# Designing a nanobody against thioredoxin

The target is thioredoxin from Bacillota.

Target sequence: MLKHIENTNEFLEATKGKKALVDFFAVWCGPCNALGPILEKIASEHEGIDIIKVDVDKAPEIAAKYGIQSIPTLILFEDGKAIDMRVGYLPEDSLLRFAKLK

Starting nanobody, numbered sequentially along the chain: QVQLQESGGGLVQAGESLRLSCAASGGTSSIKLMGWFRQAPGKEREFVASITVRFGGTYAMDFVKGRFTISRDNSKNTLYLQMNSLKPEDTAVYYCAATDTFGNILSEDNYDYWGQGTQVTVSS

Predicted starting complex, target first:
Amino acid sequence: MLKHIENTNEFLEATKGKKALVDFFAVWCGPCNALGPILEKIASEHEGIDIIKVDVDKAPEIAAKYGIQSIPTLILFEDGKAIDMRVGYLPEDSLLRFAKLK
Amino acid sequence: QVQLQESGGGLVQAGESLRLSCAASGGTSSIKLMGWFRQAPGKEREFVASITVRFGGTYAMDFVKGRFTISRDNSKNTLYLQMNSLKPEDTAVYYCAATDTFGNILSEDNYDYWGQGTQVTVSS
Repeated sequence: MLKHIENTNEFLEATKGKKALVDFFAVWCGPCNALGPILEKIASEHEGIDIIKVDVDKAPEIAAKYGIQSIPTLILFEDGKAIDMRVGYLPEDSLLRFAKLK
Repeated sequence: QVQLQESGGGLVQAGESLRLSCAASGGTSSIKLMGWFRQAPGKEREFVASITVRFGGTYAMDFVKGRFTISRDNSKNTLYLQMNSLKPEDTAVYYCAATDTFGNILSEDNYDYWGQGTQVTVSS
């Protein structure tokens, strides 16, 4: 499932699950826009992960919580805990490995 | 108990290079993020760069991009900072830091374990 999150309460609820992949992005960010279709594909092909999109312009407080100063930034959550982070674009194969889907 | 020990600091001329090392020992299996901070005389300690243990994702501040490279040897539990094209303003005590959590990676409060620091002095 893929969700857009705009506030801290939604973010906390969305990341409590067994596995979530968070993408910090902005609409003006070229590499972020290239990542979007890949995340949509992963959301459609994999049932064991939630894809959480956070627009840093709409939810700056969430981005500040993790010290996000470069986008895109990916954070992998497992069982409600952030367990890994990656700044920058990843092609699909690397993104699947980052998310522990292959 | 995680312990971190930096080495490789010293006195160099501007434009030269140094490689810092940080050996991690103790109960290191839970560490998820390692990084370097530095503290110049009379200044607050500031974030320099980080690398994640599992995926190896790196992040570095703009003031060192292109000059400093962070890396890690998983087999030796050793973190490195390759510092090229050193400038006098890079003069500082460099600290290795580690944590098992991801919060604000730029904040020293995010890091649970710290080395004692190694001095880098860059003369003009």

All structures and binding effects here are computed predictions, not measurements.

## Mutant 1

Nanobody Arg54, in CDR2, forms a salt bridge with target Asp84, hydrogen-bonds to the Phe98 backbone and lies near the like-charged Lys100. In CDR3, Leu106 rests against target Gly67 and Gln69, while Ser107 has no stable contact. How does Arg54Gly/Leu106Asp/Ser107Asp compare with the starting design, our baseline?

It ranks far lower, with no reliable predicted pose. Losing a salt bridge and adding two acids could both hurt, but their effects cannot be separated here. The baseline changes only when a mutant outranks it, so it stands.

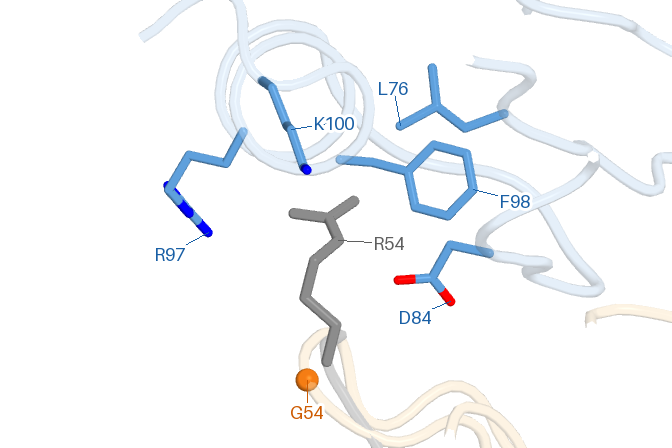
Arg54Gly overlaid on the baseline pose, with the old side chain in gray, the new residue in orange and target residues, including Asp84, Phe98 and Lys100, in blue. In every panel, a dashed line is a polar contact in that particular model; the description keeps to bonds found in a majority of the models.

## Mutant 2

What does Leu106Asp do alone, replacing the leucine that lies against target Gly67 and Gln69?

Predicted affinity falls sharply, and the model cannot place the nanobody with confidence. A short, charged side chain probably covers this loop poorly and is costly to pull out of water.

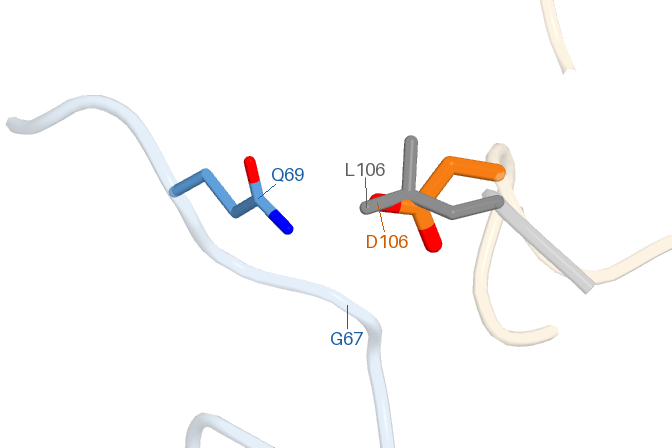
Leu106Asp overlaid on the baseline pose beside target Gly67 and Gln69.

## Mutant 3

Nanobody Phe55 contacts target Arg86, Leu90 and Phe98, and its backbone hydrogen-bonds to Asp84. Gly103 grazes target Lys65 and Tyr66, while Asn104 pairs backbones with the former and leans on the latter. What follows from Phe55Tyr/Gly103Gln/Asn104Lys?

The mutant ranks far lower and has no dependable pose. Glutamine may crowd the loop, or the new lysine may repel target Lys65, but no single mutation can be blamed.

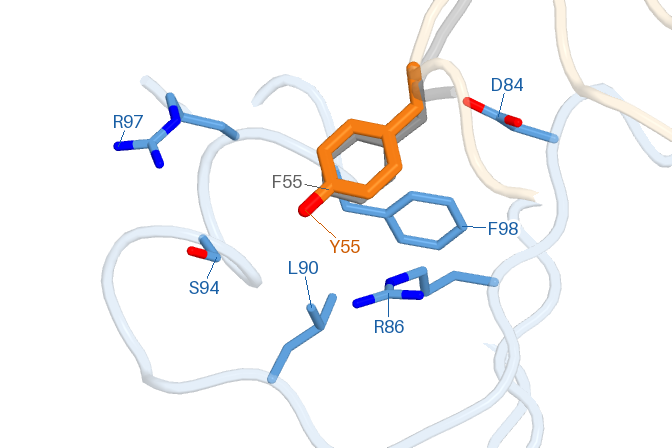
Phe55Tyr with target Asp84, Arg86, Leu90 and Phe98.

## Mutant 4

Nanobody Tyr59 rests on target Val87, Phe102 lies along the target strand from Ala82 to Met85, and Gly103 skims Lys65 and Tyr66. How does Tyr59Val/Phe102Gly/Gly103Leu fare?

Predicted affinity falls steeply, leaving the binding position uncertain. Stripping the ring from position 102 is a plausible cause, since glycine offers the strand no side chain, though the other mutations may contribute.

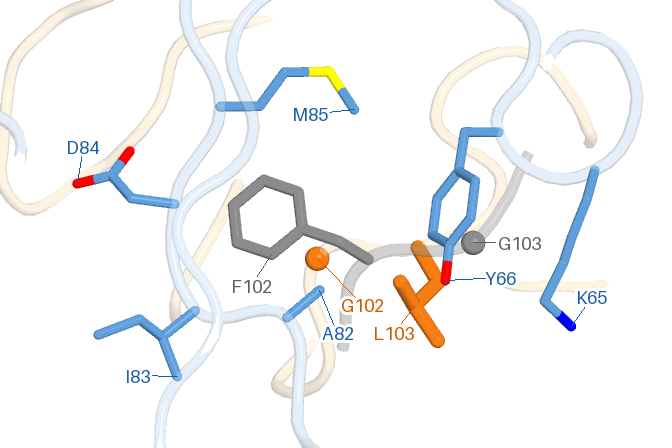
Phe102Gly and Gly103Leu overlaid on the baseline pose near target Lys65, Tyr66 and Ala82 to Met85.

## Mutant 5

Tyr59Ser removes the CDR2 ring that sits on target Val87. Which way does the prediction move?

The mutant ranks higher and becomes the baseline. Ser59 only brushes target Met85 and Val87, but the nanobody's own Lys65 gains a hydrogen bond to target Ser70. The smaller residue may let this side of the nanobody settle closer.

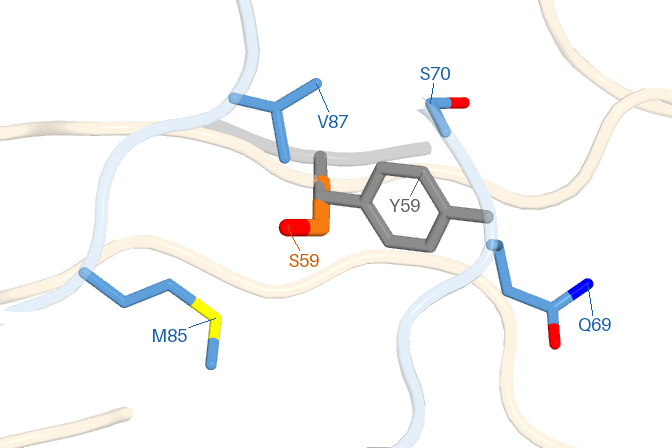
Tyr59Ser with target Gln69, Ser70, Met85 and Val87.

## Mutant 6

Phe55Tyr/Phe102Tyr/Leu106Tyr puts tyrosines at three nanobody sites, which face target Arg86, Leu90 and Phe98, the Ala82 to Met85 strand, and Gly67 and Gln69, respectively. What is the effect?

Predicted affinity falls a long way, and no convincing pose emerges. The added hydroxyls may lack room or partners in this setting, but there are no contacts to confirm it.

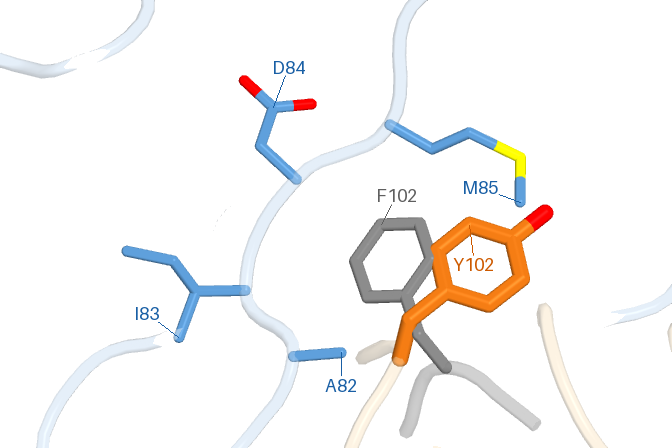
Phe102Tyr with target Ala82, Ile83, Asp84 and Met85.

## Mutant 7

Nanobody Phe55 lies against target Arg86, Leu90 and Phe98, Asn104 pairs backbones with target Lys65, and Ile105 touches target Met85. Where does Phe55Val/Asn104Tyr/Ile105Leu rank?

Far lower than the baseline, without a trustworthy pose. Valine probably covers less of the target than a ring does, although the two CDR3 mutations could matter as much.

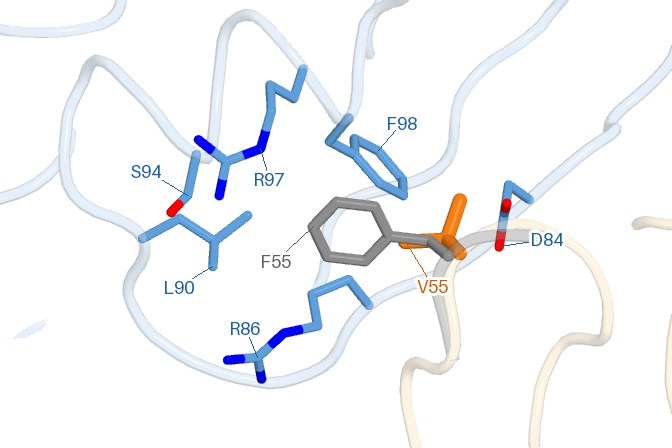
Phe55Val overlaid on the baseline pose near target Asp84, Arg86, Leu90 and Phe98.

## Mutant 8

Nanobody Arg54 holds the salt bridge to target Asp84, Thr58 lightly touches Val87, and Ile105 rests on Met85. What happens with Arg54Gly/Thr58Val/Ile105Leu?

Predicted affinity falls heavily, and the complex is poorly defined. Glycine removes the bridge and may loosen CDR2. Both Arg54Gly and Ile105Leu have now appeared in two low-ranking mutants, but never alone.

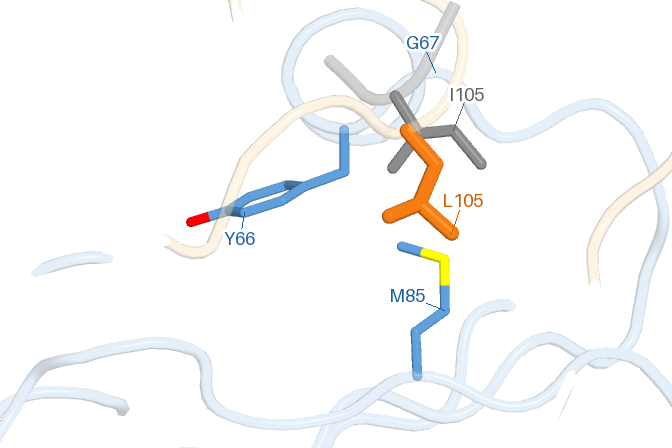
Ile105Leu overlaid on the baseline pose near target Tyr66, Gly67 and Met85.

## Mutant 9

Phe55Ala/Phe102Leu/Ile105Phe removes the nanobody rings on target Arg86, Leu90 and Phe98 and on Ala82 to Met85, while adding one where isoleucine meets Met85. How does the exchange turn out?

It ranks far lower, and the model finds no clear pose. All three sites stay hydrophobic, which suggests that size and shape matter as well as chemical class.

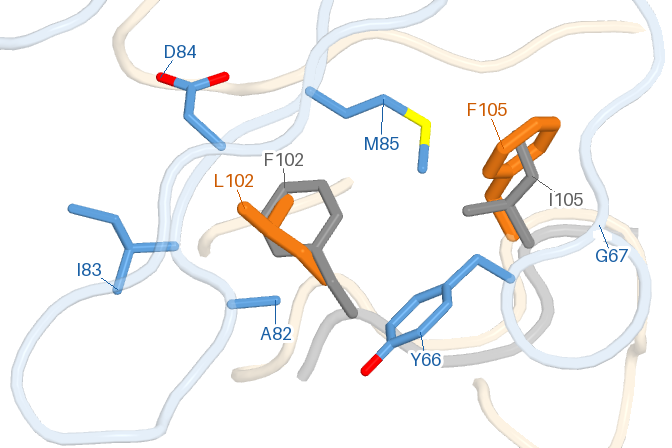
Phe102Leu and Ile105Phe overlaid on the baseline pose near target Tyr66, Gly67 and Ala82 to Met85.

## Mutant 10

Phe102Tyr adds one hydroxyl to the CDR3 ring lying along target Ala82 to Met85. What does that do by itself?

Predicted affinity falls sharply, and the pose becomes unreliable. With the rest of this baseline unchanged, the hydroxyl may have no comfortable place to sit.

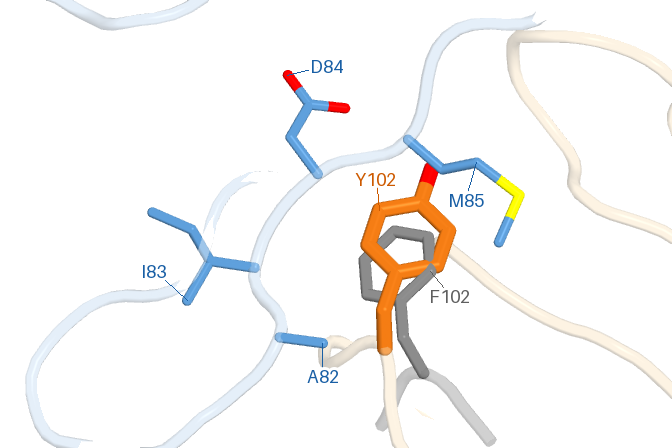
Phe102Tyr beside target Ala82, Ile83, Asp84 and Met85.

## Mutant 11

Nanobody Leu33, in CDR1, makes no lasting contact with the target. How does Leu33Arg compare?

The mutant ranks far lower, with no settled pose. Lost contacts cannot explain this. The long, charged side chain may disturb neighboring loops as they are arranged in this baseline.

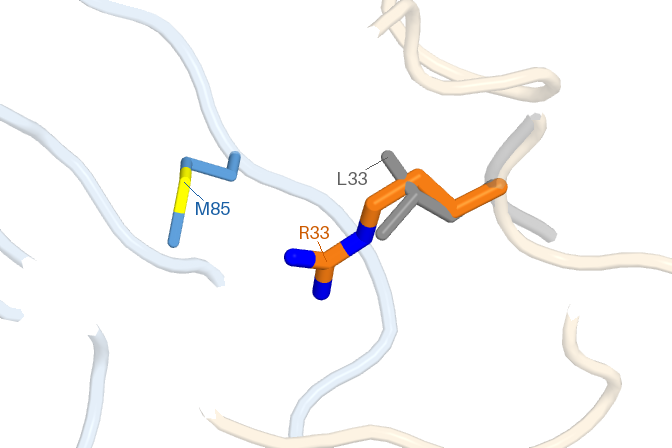
Leu33Arg overlaid on the baseline pose near target Met85.

## Mutant 12

Nanobody Phe55 touches target Arg86, Leu90 and Phe98, with a backbone hydrogen bond to Asp84. What does Phe55Tyr do on its own?

Again predicted affinity falls by a wide margin. Tyr55 keeps the same three packing partners, but the bond to Asp84 disappears. Fitting the hydroxyl into this spot may nudge the backbone out of line.

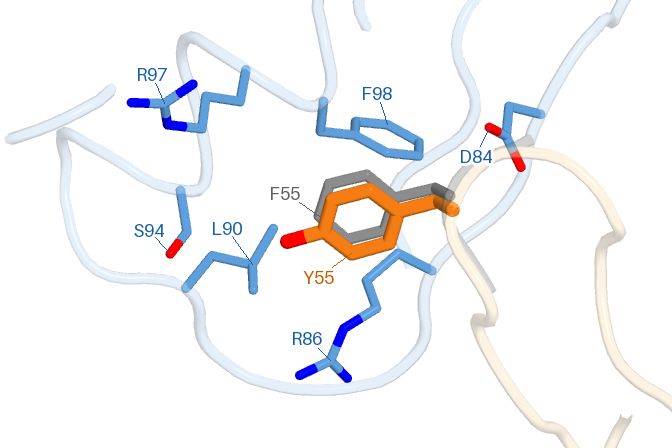
Phe55Tyr among target Asp84, Arg86, Leu90 and Phe98.

## Mutant 13

Leu33Arg/Phe55Tyr/Phe102Tyr combines the last three mutations, replacing a leucine with no stable contact, the ring on target Arg86, Leu90 and Phe98, and the ring on Ala82 to Met85. What do they do together?

The mutant ranks higher and becomes the baseline, although each mutation alone ranks far lower.

The pose shifts. Arg33 hydrogen-bonds to the backbone of target Tyr66. Tyr55 moves onto target Met85 and Val87, bonding to the Val87 backbone, and Tyr102 pairs backbones with target Ala82 while covering Ile83 to Met85. Nanobody Ser59 and the Thr58 backbone gain hydrogen bonds to target Gln69, and Asn104 now leans on target Lys65. In exchange, nanobody Lys32 leaves target Ile83, and Thr52 leaves Asp84 and Met85.

The mutations appear to depend on one another, supporting an arrangement in which their polar groups fit. None earns the credit alone.

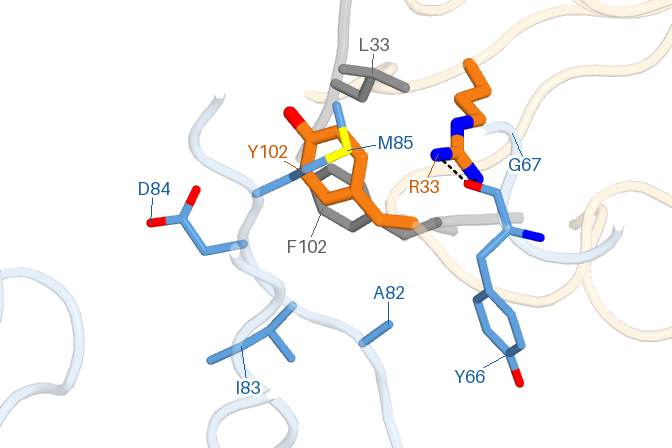
Phe102Tyr and Leu33Arg with target Tyr66, Gly67 and Ala82 to Met85.

## Mutant 14

In the shifted pose, nanobody Arg54 only grazes target Asp84 and Met85. What comes of Arg54Lys?

The rank is about the same, and arginine stays. Lys54 just brushes target Met85, and nanobody Asn104 loses contact with target Tyr66. With the salt bridge already gone, either basic residue probably contributes little.

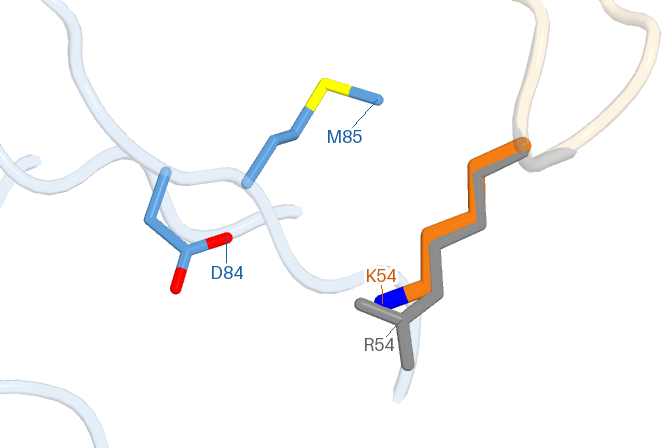
Arg54Lys near target Asp84 and Met85.

## Mutant 15

Nanobody Gly57 skims target Gln69, Asn104 rests on target Lys65 and Tyr66, and Leu106 now also lies on that lysine. How does Gly57Glu/Asn104Arg/Leu106Gln fare?

Predicted affinity falls steeply, and no pose is convincing. Arginine may repel target Lys65, glutamine offers less nonpolar surface than leucine, and glutamate may restrict CDR2. Any of these could be responsible.

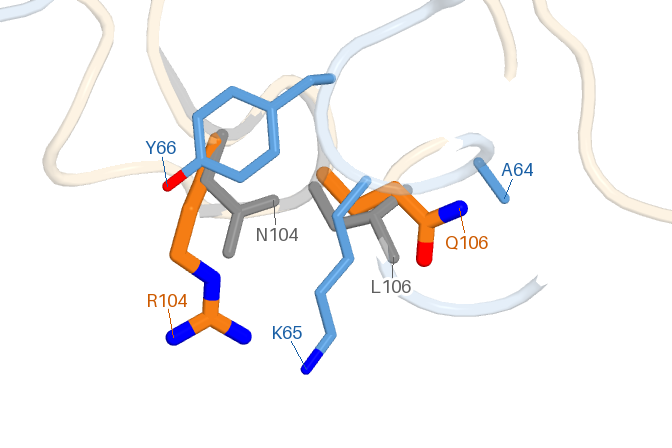
Asn104Arg and Leu106Gln overlaid on the baseline pose near target Ala64, Lys65 and Tyr66.

## Mutant 16

Nanobody Tyr102 pairs backbones with target Ala82 and covers Ile83 to Met85. Its neighbor Thr101 grazes Ala82, and Gly103 lightly touches target Lys65, Tyr66 and Ala82. What does Thr101Trp/Tyr102Lys/Gly103Trp do?

It ranks far lower, and its placement is uncertain. Two tryptophans probably crowd a loop that runs close to the target, while lysine gives up the flat ring on the strand.

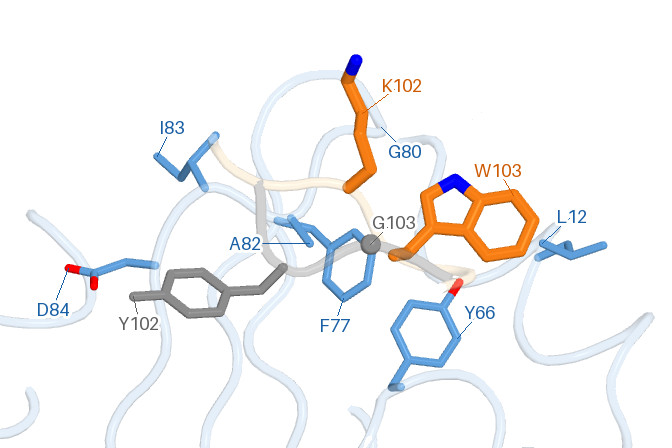
Gly103Trp and Tyr102Lys overlaid on the baseline pose near target Tyr66, Phe77 and Ala82 to Asp84.

## Mutant 17

Nanobody Ser59 hydrogen-bonds to target Gln69. What is the effect of Ser59Asn?

Predicted affinity is essentially unchanged, so serine is kept. Asn59 bonds to the same glutamine, suggesting that either small polar side chain can do the job.

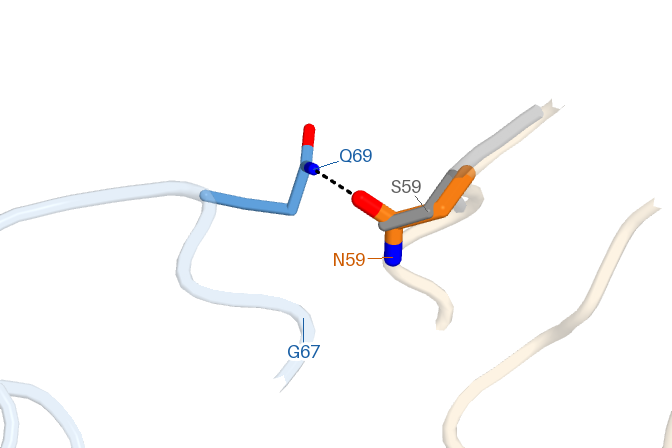
Ser59Asn beside target Gly67 and Gln69.

## Mutant 18

Nanobody Leu106 lies on target Lys65, while Asp109 and Asn110, further along CDR3, make no stable contact. Where does Leu106Tyr/Asp109Glu/Asn110Glu rank?

It ranks higher and becomes the baseline. Tyr106 covers target Ala64 as well as Lys65, though nanobody Asn104 loses contact with target Tyr66. Neither glutamate engages the target consistently. The ring's wider reach over the helix is a plausible reason, but the glutamates could act through loop shape or overall charge.

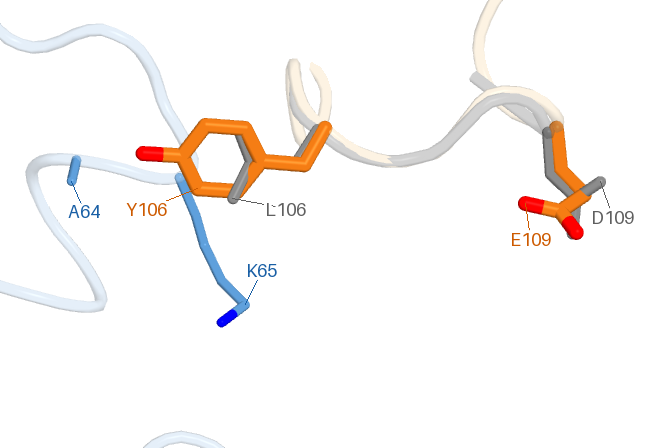
Leu106Tyr and Asp109Glu with target Ala64 and Lys65.

## What this thioredoxin wants from a binder

The best design is mutant 18, carrying Leu33Arg/Phe55Tyr/Tyr59Ser/Phe102Tyr/Leu106Tyr/Asp109Glu/Asn110Glu. It ranks far higher than the start, and its interface is predicted with confidence.

Final sequence: QVQLQESGGGLVQAGESLRLSCAASGGTSSIKRMGWFRQAPGKEREFVASITVRYGGTSAMDFVKGRFTISRDNSKNTLYLQMNSLKPEDTAVYYCAATDTYGNIYSEEEYDYWGQGTQVTVSS

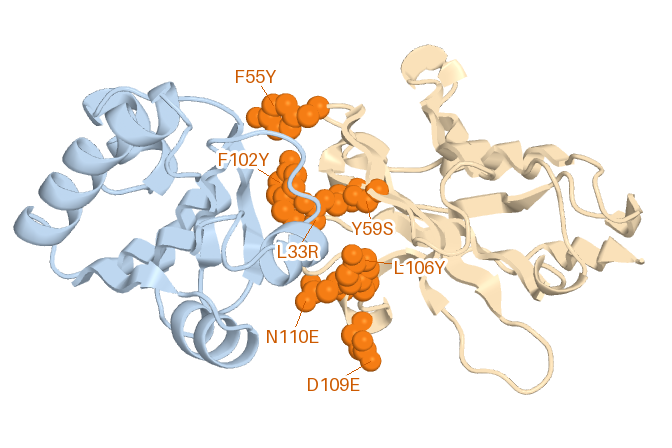
The whole final complex, with the target in pale blue, the nanobody in pale orange and side chains that differ from the start as orange spheres.

The predictions favor aromatic cover and backbone hydrogen bonds along the target strand from Ala82 to Val87. Nanobody Tyr102 pairs with Ala82 and lies over Ile83 to Met85, while Tyr55 rests on Met85 and Val87 and bonds to both backbones. These tyrosines are favored as a set with Arg33, which reaches the backbone of target Tyr66.

On the neighboring target helix and loop, the predictions favor uncharged residues at nanobody positions 104 to 106. Asn104 leans on target Lys65, Ile105 pairs backbones with it and touches Gly67, and Tyr106 covers Ala64 and Lys65. Position 59 suits a small polar residue, serine or asparagine, which joins the Thr58 backbone in bonding to target Gln69. Position 54 accepts arginine or lysine, though Arg54 ends up near the like charge of target Arg86.

The predictions disfavor aspartate at nanobody position 106, at least in the starting pose. Mutants that remove the ring at 55 or 102, enlarge Gly103 or put a positive charge at 104 also rank far lower, although each carries other mutations too. Arg33, Tyr55 and Tyr102 are best introduced together, since each alone sharply lowers predicted affinity.